Mutating a minibinder against Serratia Fimbria A protein

The binder covers a patch of Fimbria A protein from Serratia made up of the target's last strand, a neighbouring loop and a short helix. Everything said here about binding, structures and outcomes alike, comes from computational prediction rather than measurement.

Target sequence: MRLRAFALLSCAPWWFAALPATADTELIGSPLQFHGTVVSRPCNIEPQSADQLVEIGTVIVKTLYRYGHTTPVPFNIKLTDCKTAVFKSVNVTFSGIEDPELPGKLAINNGTNGAAIALFDHQGADIDLNRATSAVALQNGPNVLNFTAYVQGHPSAIQNKTITEGEFRSVANFVLAYQ

Starting binder, 94 residues: GRVRKRIDVAGKTYILEKPSSLASLREGEKEVYSVYDGEEEIIHIEVEREKGLFVVDALDKDSGILVVFAKISSERAEEMIEQVVRSLLEKRAQ

Predicted starting complex, target first:
């Protein structure tokens, strides 16, 4: 009976296939099992892109009264050293103070100016705050996520001619979601 | 110190385990946030201080989605981490 067991040991490398070493009477060896989650960020965010200020520049109020919005200004998020082995795509969710009159638009000076900032993806589609953009396929190496923004007058402030002149700024906060 | 707090989202209670503050995190150091459903970690978050930034990697272990952001200040990073946690938990409830 025990001699047949020796004949089988000479036959195959497949005999190493992880027989569960759960025999209570053997103390000499058990496989170590390691458990954990190992995930690495597929891209680095270029530091100038982190926690951005979106500088719109000078806005002439008459442009808002006449056309409703300013000329679009480009901005971007630069990703470096991307690896596409695990994650294949990325989308962006923007956050900030939402304009009280224009849903999903970014407030200027807490919405007191009679205007807001509208954001757009690279195809010109509206981006609402707190809503993920459509996914963009990642390439190995550098990737640039391109956007545009413009200032949009509140319909009420345009009708009543109450848009406030002055310097204004807005901060575009974002998160990236890789899939 | 580490803190455990209850988070209620969509009628379900989760446990967020986190450092008491990120303010003392130094360049190259890491901190961990964990969100538990019972005893199971369902969201794993690493915060690293990197080139003066607080870089956050939040993994939803069920969907495999990795959310990444960076903030200049510890306070802004802490605020955004809680927003991201709630958003991920709301998606799980849908």
């Amino acid at each position: 009976m025990r001699l047949r067991a020796f004949a089988l040991l000479s036959c195959a490398p497949w005999w190493f296939a992880a027989l569960p070493a759960t025999a209570d009477t053997e103390l000499i060896g058990s496989p170590l099992q390691f458990h954990g989650t190992v995930v690495s960020r597929p891209c680095n965010i270029e530091p100038q892109s982190a926690d951005q200020l979106v500088e719109i520049g000078t806005v002439i109020v008459k442009t808002l009264y006449r056309y409703g919005h300013t000329t679009p200004v480009p901005f971007n998020i630069k990703l470096t050293d991307c690896k596409t082995a695990v994650f294949k795509s990325v989308n962006v969710t923007f956050s900030g103070i939402e304009d009280p009159e224009l849903p999903g638009k970014l407030a200027i000076n807490n919405g007191t100016n009679g205007a807001a900032i509208a954001l757009f993806d690279h195809q010109g589609a509206d981006i609402d705050l707190n809503r993920a953009t459509s996914a963009v396929a990642l390439q190995n190496g550098p990737n640039v996520l391109n956007f545009t923004a413009y200032v949009q007058g509140h319909p009420s402030a345009i009708q009543n001619k109450t848009i406030t002149e002055g310097e204004f700024r807005s901060v575009a906060n974002f998160v990236l979601a890789y899939q | 110190g580490r803190v455990r707090k209850r988070i209620d989202v969509a009628g379900k209670t989760y446990i967020l385990e986190k450092p008491s503050s990120l303010a003392s995190l130094r360049e190259g150091e890491k901190e961990v946030y964990s969100v538990y459903d019972g005893e199971e970690e369902i969201i794993h978050i690493e915060v690293e201080r990197e080139k003066g930034l607080f870089v956050v990697d939040a993994l939803d272990k069920d969907s495999g989605i990795l959310v990444v952001f960076a903030k200049i200040s510890s306070e802004r990073a802490e605020e955004m981490i809680e927003q991201v946690v709630r958003s991920l938990l709301e998606k799980r409830a849908q």

At the start, binder strand 6 pairs with the target's last strand, with backbone hydrogen bonds from binder L66 and V68 to target Y178 and L176. Binder strand 5 lies against target V39, R41, P47 and A50. Each step makes one mutation in the incumbent, the best binder so far.

Step 1. Problem: What does K71A, in binder strand 6, do? Solution: K71A leaves predicted affinity about the same, so the starting design stays. The lysine forms a salt bridge with target D51 and a hydrogen bond to target N173, while alanine holds no steady contact. Nonpolar contacts also shift elsewhere, but the lysine's bonds appear dispensable.

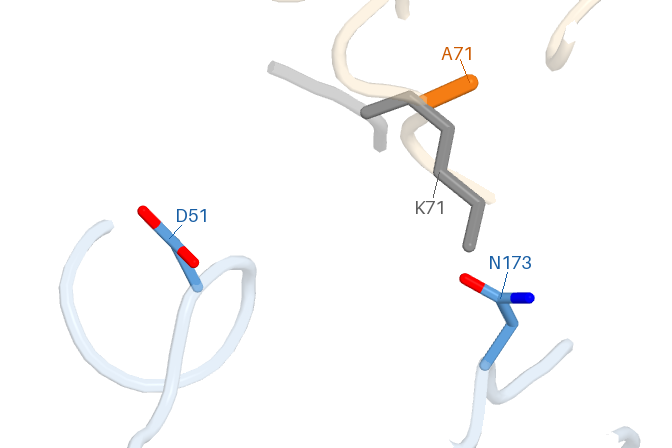
K71A beside target D51 and N173, with the old side chain gray, the new one orange and target residues blue. Throughout, dashed lines are the polar contacts of just the one model drawn; the text follows the consensus of the predictions, so the two can differ.

Step 2. Problem: How does I72R, in a binder loop, fare? Solution: I72R is expected to enhance affinity and is carried forward. Isoleucine only grazes target D51, whereas arginine rests against it and forms a salt bridge. Binder K71 and R76 give up their own bridges to D51, which suggests that position 72 is the better place from which to meet this acid.

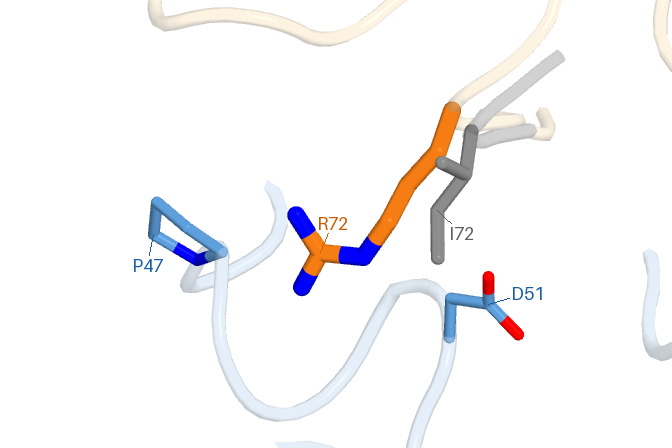
I72R with target P47 and D51.

Step 3. Problem: What follows from V55Y in binder strand 5? Solution: V55Y makes no clear difference to predicted binding and is not kept. Both side chains lie against target R41, and tyrosine adds a hydrogen bond to the backbone of target I45. That bond may only repay the cost of taking the hydroxyl out of water.

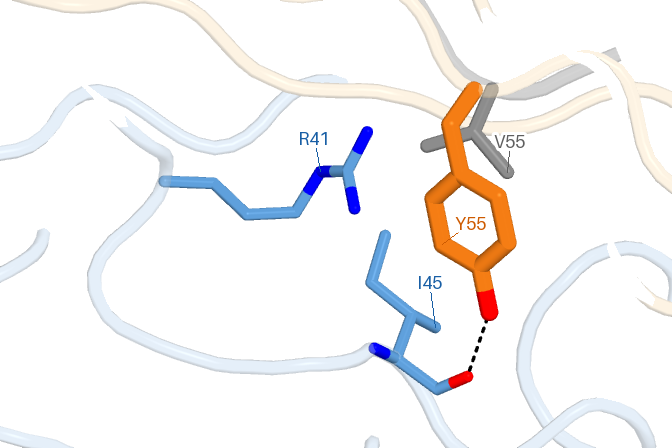
V55Y with target R41 and I45.

Step 4. Problem: Does F69W, in strand 6, alter binding? Solution: F69W gives a better predicted binder, which becomes the incumbent. Either ring sits against target V175, so the contacts do not explain the gain. The broader indole may cover this nonpolar spot more fully.

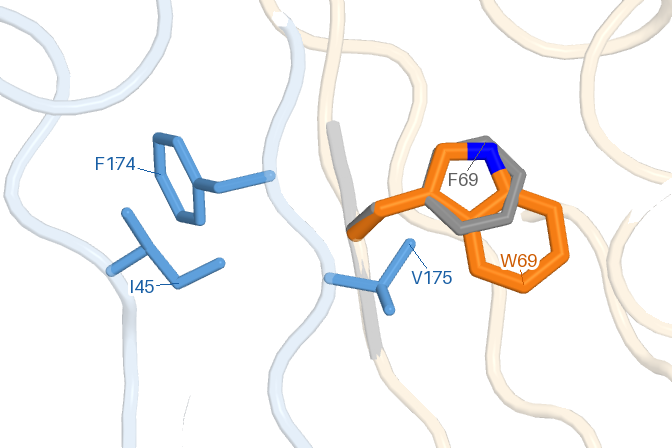
F69W with target I45, F174 and V175.

Step 5. Problem: What happens with V68Q, next along the strand? Solution: V68Q is expected to enhance affinity and joins the incumbent. Glutamine keeps valine's backbone bond to target L176 and its contact with Y178, trades target R41 for I45, and adds hydrogen bonds to Y178 and the backbone of target C43. Its amide probably satisfies polar groups that valine cannot. Elsewhere, binder E41 gains a hydrogen bond to target T37 and binder H44 and E46 meet target V39, while binder L66 and K71 lose their packing against target R41 and N173, respectively.

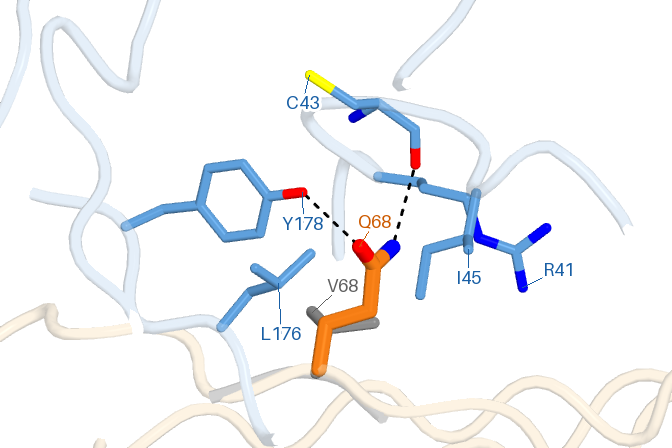
V68Q with target R41, C43, I45, L176 and Y178.

Step 6. Problem: What is the effect of L59I in strand 5? Solution: With L59I, predicted affinity holds level, and leucine stays. Leucine rests on target V39, while isoleucine only brushes target V39 and F87, and binder K61 picks up contact with target T37. The exact shape at position 59 seems to matter little between these isomers.

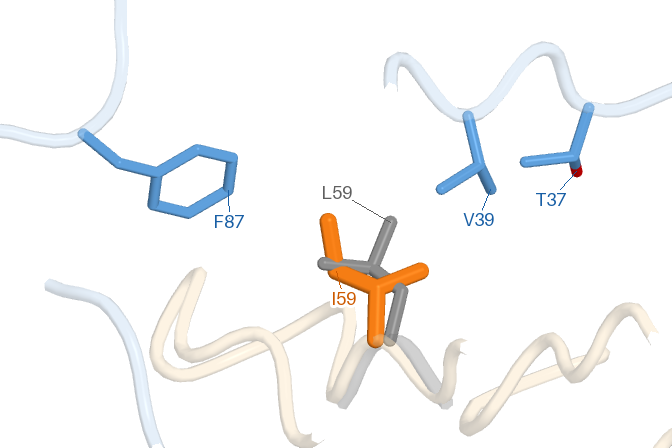
L59I with target T37, V39 and F87.

Step 7. Problem: How does the binder respond to E41N in strand 4? Solution: E41N yields a comparable predicted binder and is set aside. The glutamate's hydrogen bond to target T37 dwindles to a faint contact with asparagine. Binder K61 again settles against T37, so the bond is perhaps either minor or compensated.

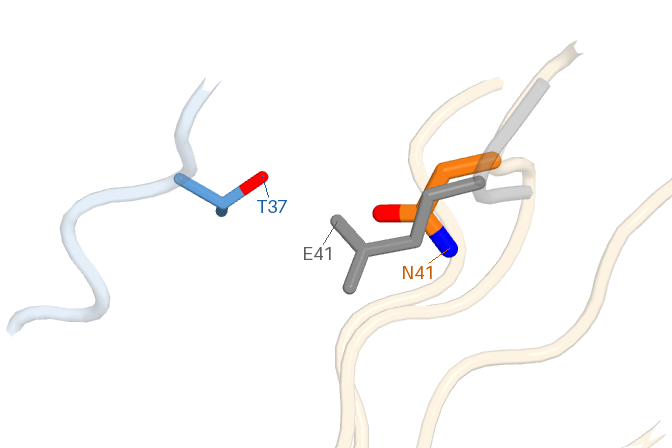
E41N with target T37.

Step 8. Problem: What does L66W do in strand 6? Solution: L66W is expected to leave affinity much as it is, so the incumbent stands. Tryptophan retains leucine's contacts with target P42, F87 and Y178 and reaches target V39, S40 and R41 too. Binder E41 and H44, however, lose their hold on target T37, and H44 on V39, so gains and losses may cancel.

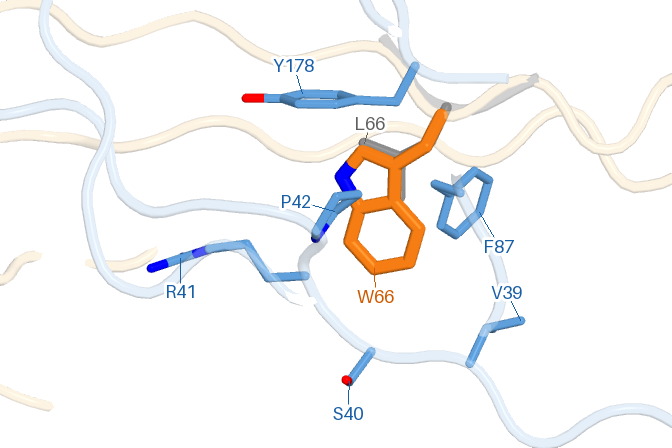
L66W with target V39, S40, R41, P42, F87 and Y178.

Step 9. Problem: How does V55Y fare now that the binder carries Q68 and W69? Solution: V55Y is again neutral for predicted affinity, and valine remains. Tyrosine keeps the contact with target R41, extends to target N44 and I45, and bonds to the I45 backbone. A wider footprint does not by itself improve the prediction.

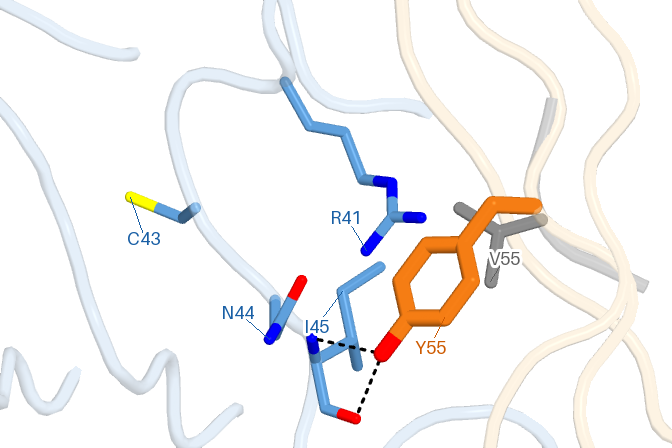
V55Y with target R41, C43, N44 and I45.

Step 10. Problem: What comes of R76K in binder helix 1? Solution: R76K scarcely moves predicted binding and is not adopted. Neither residue has a steady contact with the target. The arginine's bridge to target D51 disappears in step 2, which probably leaves little here to disturb.

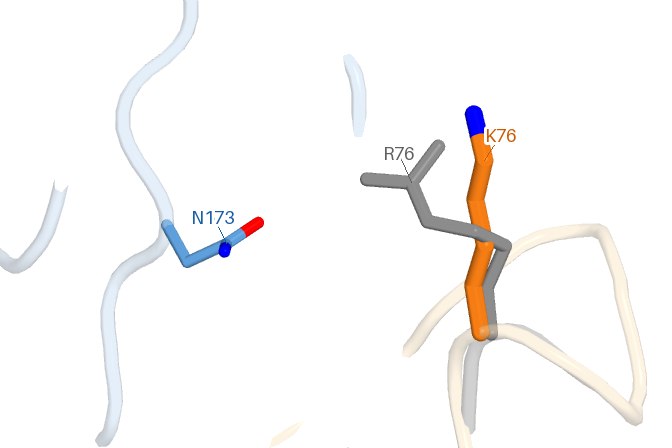
R76K with target N173.

Step 11. Problem: What is the result of L53G in strand 5? Solution: L53G is expected to reduce affinity, so leucine stays. Leucine covers P47 and A50 on the target helix, and glycine has no side chain to do so. Binder R72 also loses its hydrogen bond to the target P47 backbone and its salt bridge with target D51, which pairs with binder K71 instead. The leucine may both bury nonpolar surface and help position R72.

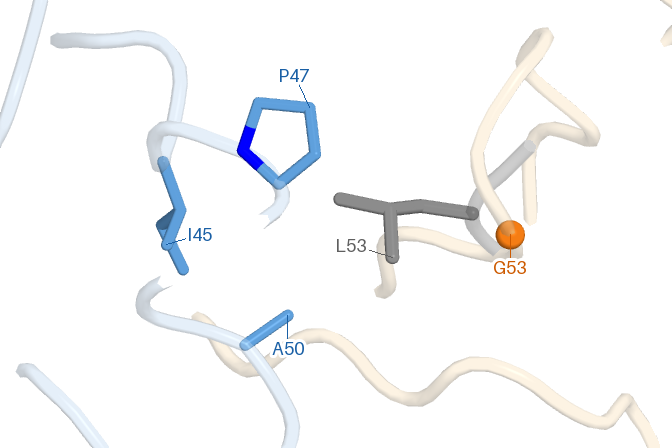
L53G with target I45, P47 and A50.

Step 12. Problem: Does D57Q, in strand 5, alter binding? Solution: After D57Q, predicted affinity is about unchanged, and the incumbent is retained. Glutamine still lies against target R41 but lacks the aspartate's salt bridge, while binder K71 regains its bridge to target D51. Other binder acids near R41, E48 and E50, may make this charge redundant.

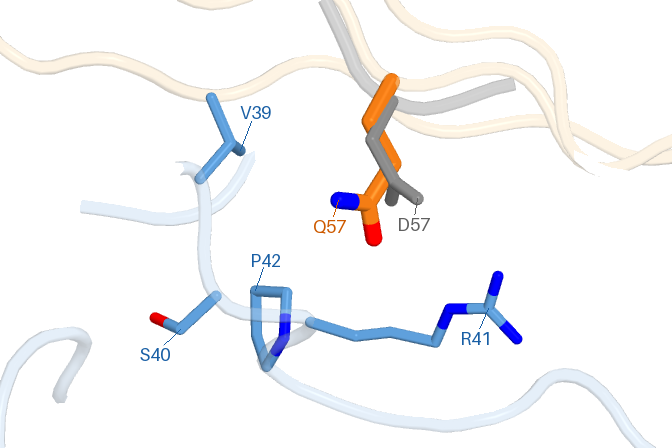
D57Q with target V39, S40, R41 and P42.

Step 13. Problem: What happens with R76Q in helix 1? Solution: R76Q is neither a better nor a poorer predicted binder, so arginine stays. Glutamine, like arginine and lysine, makes no lasting contact with the target. Positive charge seems unnecessary here in this incumbent.

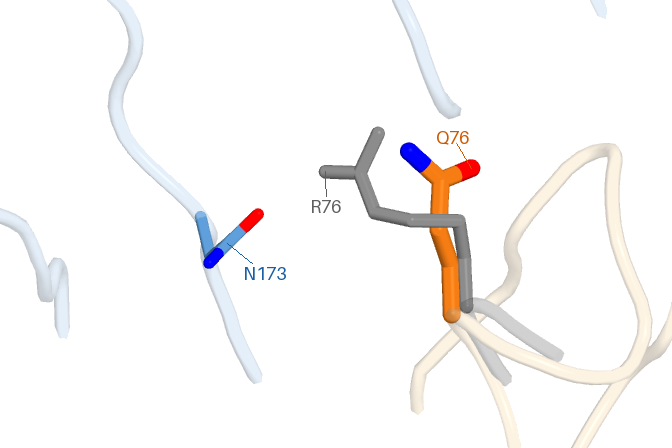
R76Q with target N173.

Step 14. Problem: How does G64E, in strand 6, fare? Solution: G64E has no evident effect on predicted affinity and is dropped. Glycine and glutamate both merely skim target F87 and Y178, so the added acid apparently finds no partner.

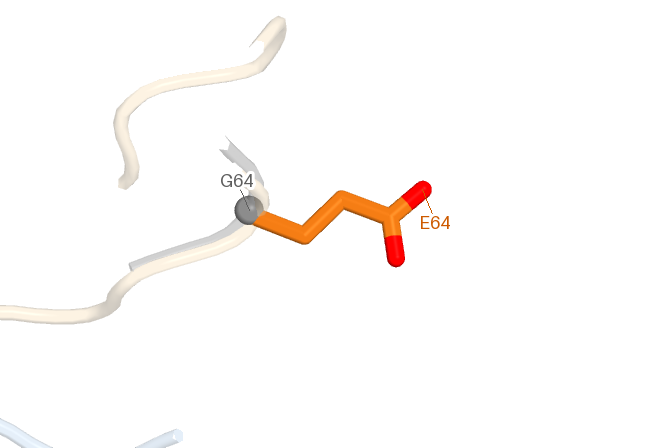
G64E, with no target residue near enough to be drawn.

Step 15. Problem: What does Q68F do in strand 6? Solution: Q68F makes a far poorer predicted binder, and glutamine stays. Phenylalanine preserves the backbone bond to target L176 and presses against target R41, I45, L176 and Y178, but the side-chain hydrogen bonds to target C43 and Y178 vanish. Valine lacks those bonds too, so the size of the loss may also reflect a bulky ring crowding a partly polar site.

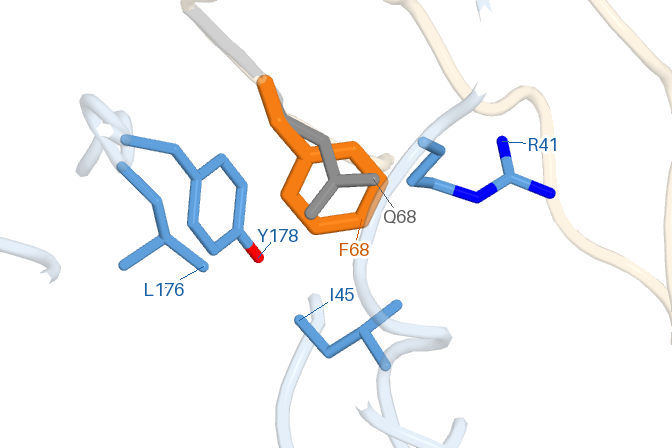
Q68F with target R41, I45, L176 and Y178, the old binder superimposed on the new pose.

Step 16. Problem: What follows from V67S in strand 6? Solution: V67S leaves expected affinity roughly level and is not taken up. Valine leans on target V175, whereas serine only lightly meets target V175, L176 and A177. This side chain probably contributes little to holding the strands together.

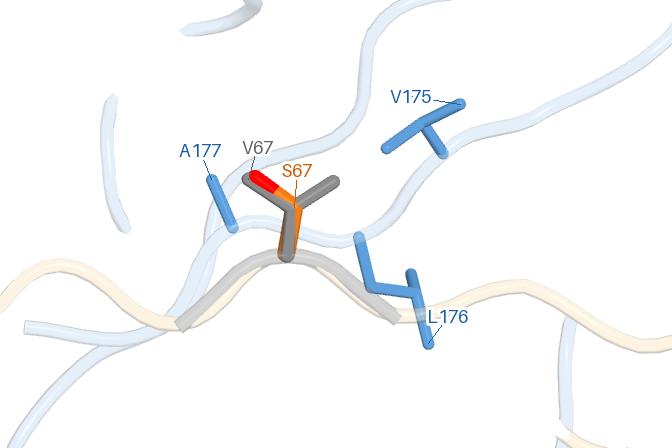
V67S with target V175, L176 and A177.

The best design is the incumbent from step 5, which carries I72R, F69W and V68Q. It is a far better predicted binder than the starting design, and its interface is modelled with confidence.

Final binder: GRVRKRIDVAGKTYILEKPSSLASLREGEKEVYSVYDGEEEIIHIEVEREKGLFVVDALDKDSGILVQWAKRSSERAEEMIEQVVRSLLEKRAQ

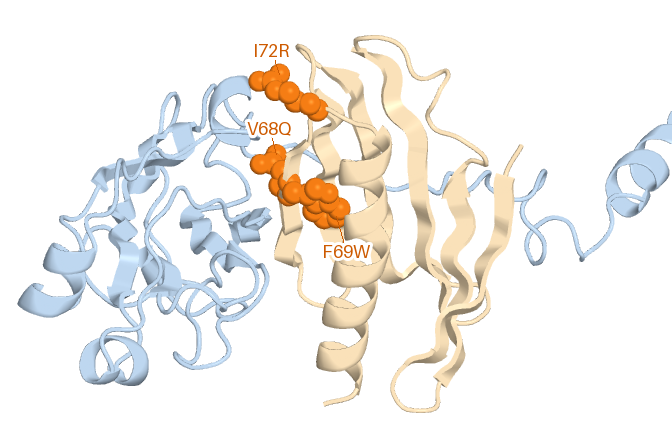
The whole final complex, with the target pale blue, the binder pale orange and the side chains that differ from the start as orange spheres.

For this target, the predictions favor a binder strand that pairs through its backbone with target L176 and Y178. On that strand, binder position 68 does best with glutamine, whose amide reaches target Y178 and the C43 backbone, and position 69 prefers tryptophan to phenylalanine over target V175. At the target helix, they favor a nonpolar side chain such as leucine at binder position 53, covering target P47 and A50, and arginine at position 72, paired with target D51. Binder acids surround target R41, although the charge at position 57 can be spared.

The changes to avoid, by these predictions, are a bulky nonpolar ring at binder position 68 and removal of the side chain at 53. Larger aromatics at binder positions 55 and 66 add contacts without a predicted gain, and the mutations tried at 41, 59, 64, 67, 71 and 76 make little difference.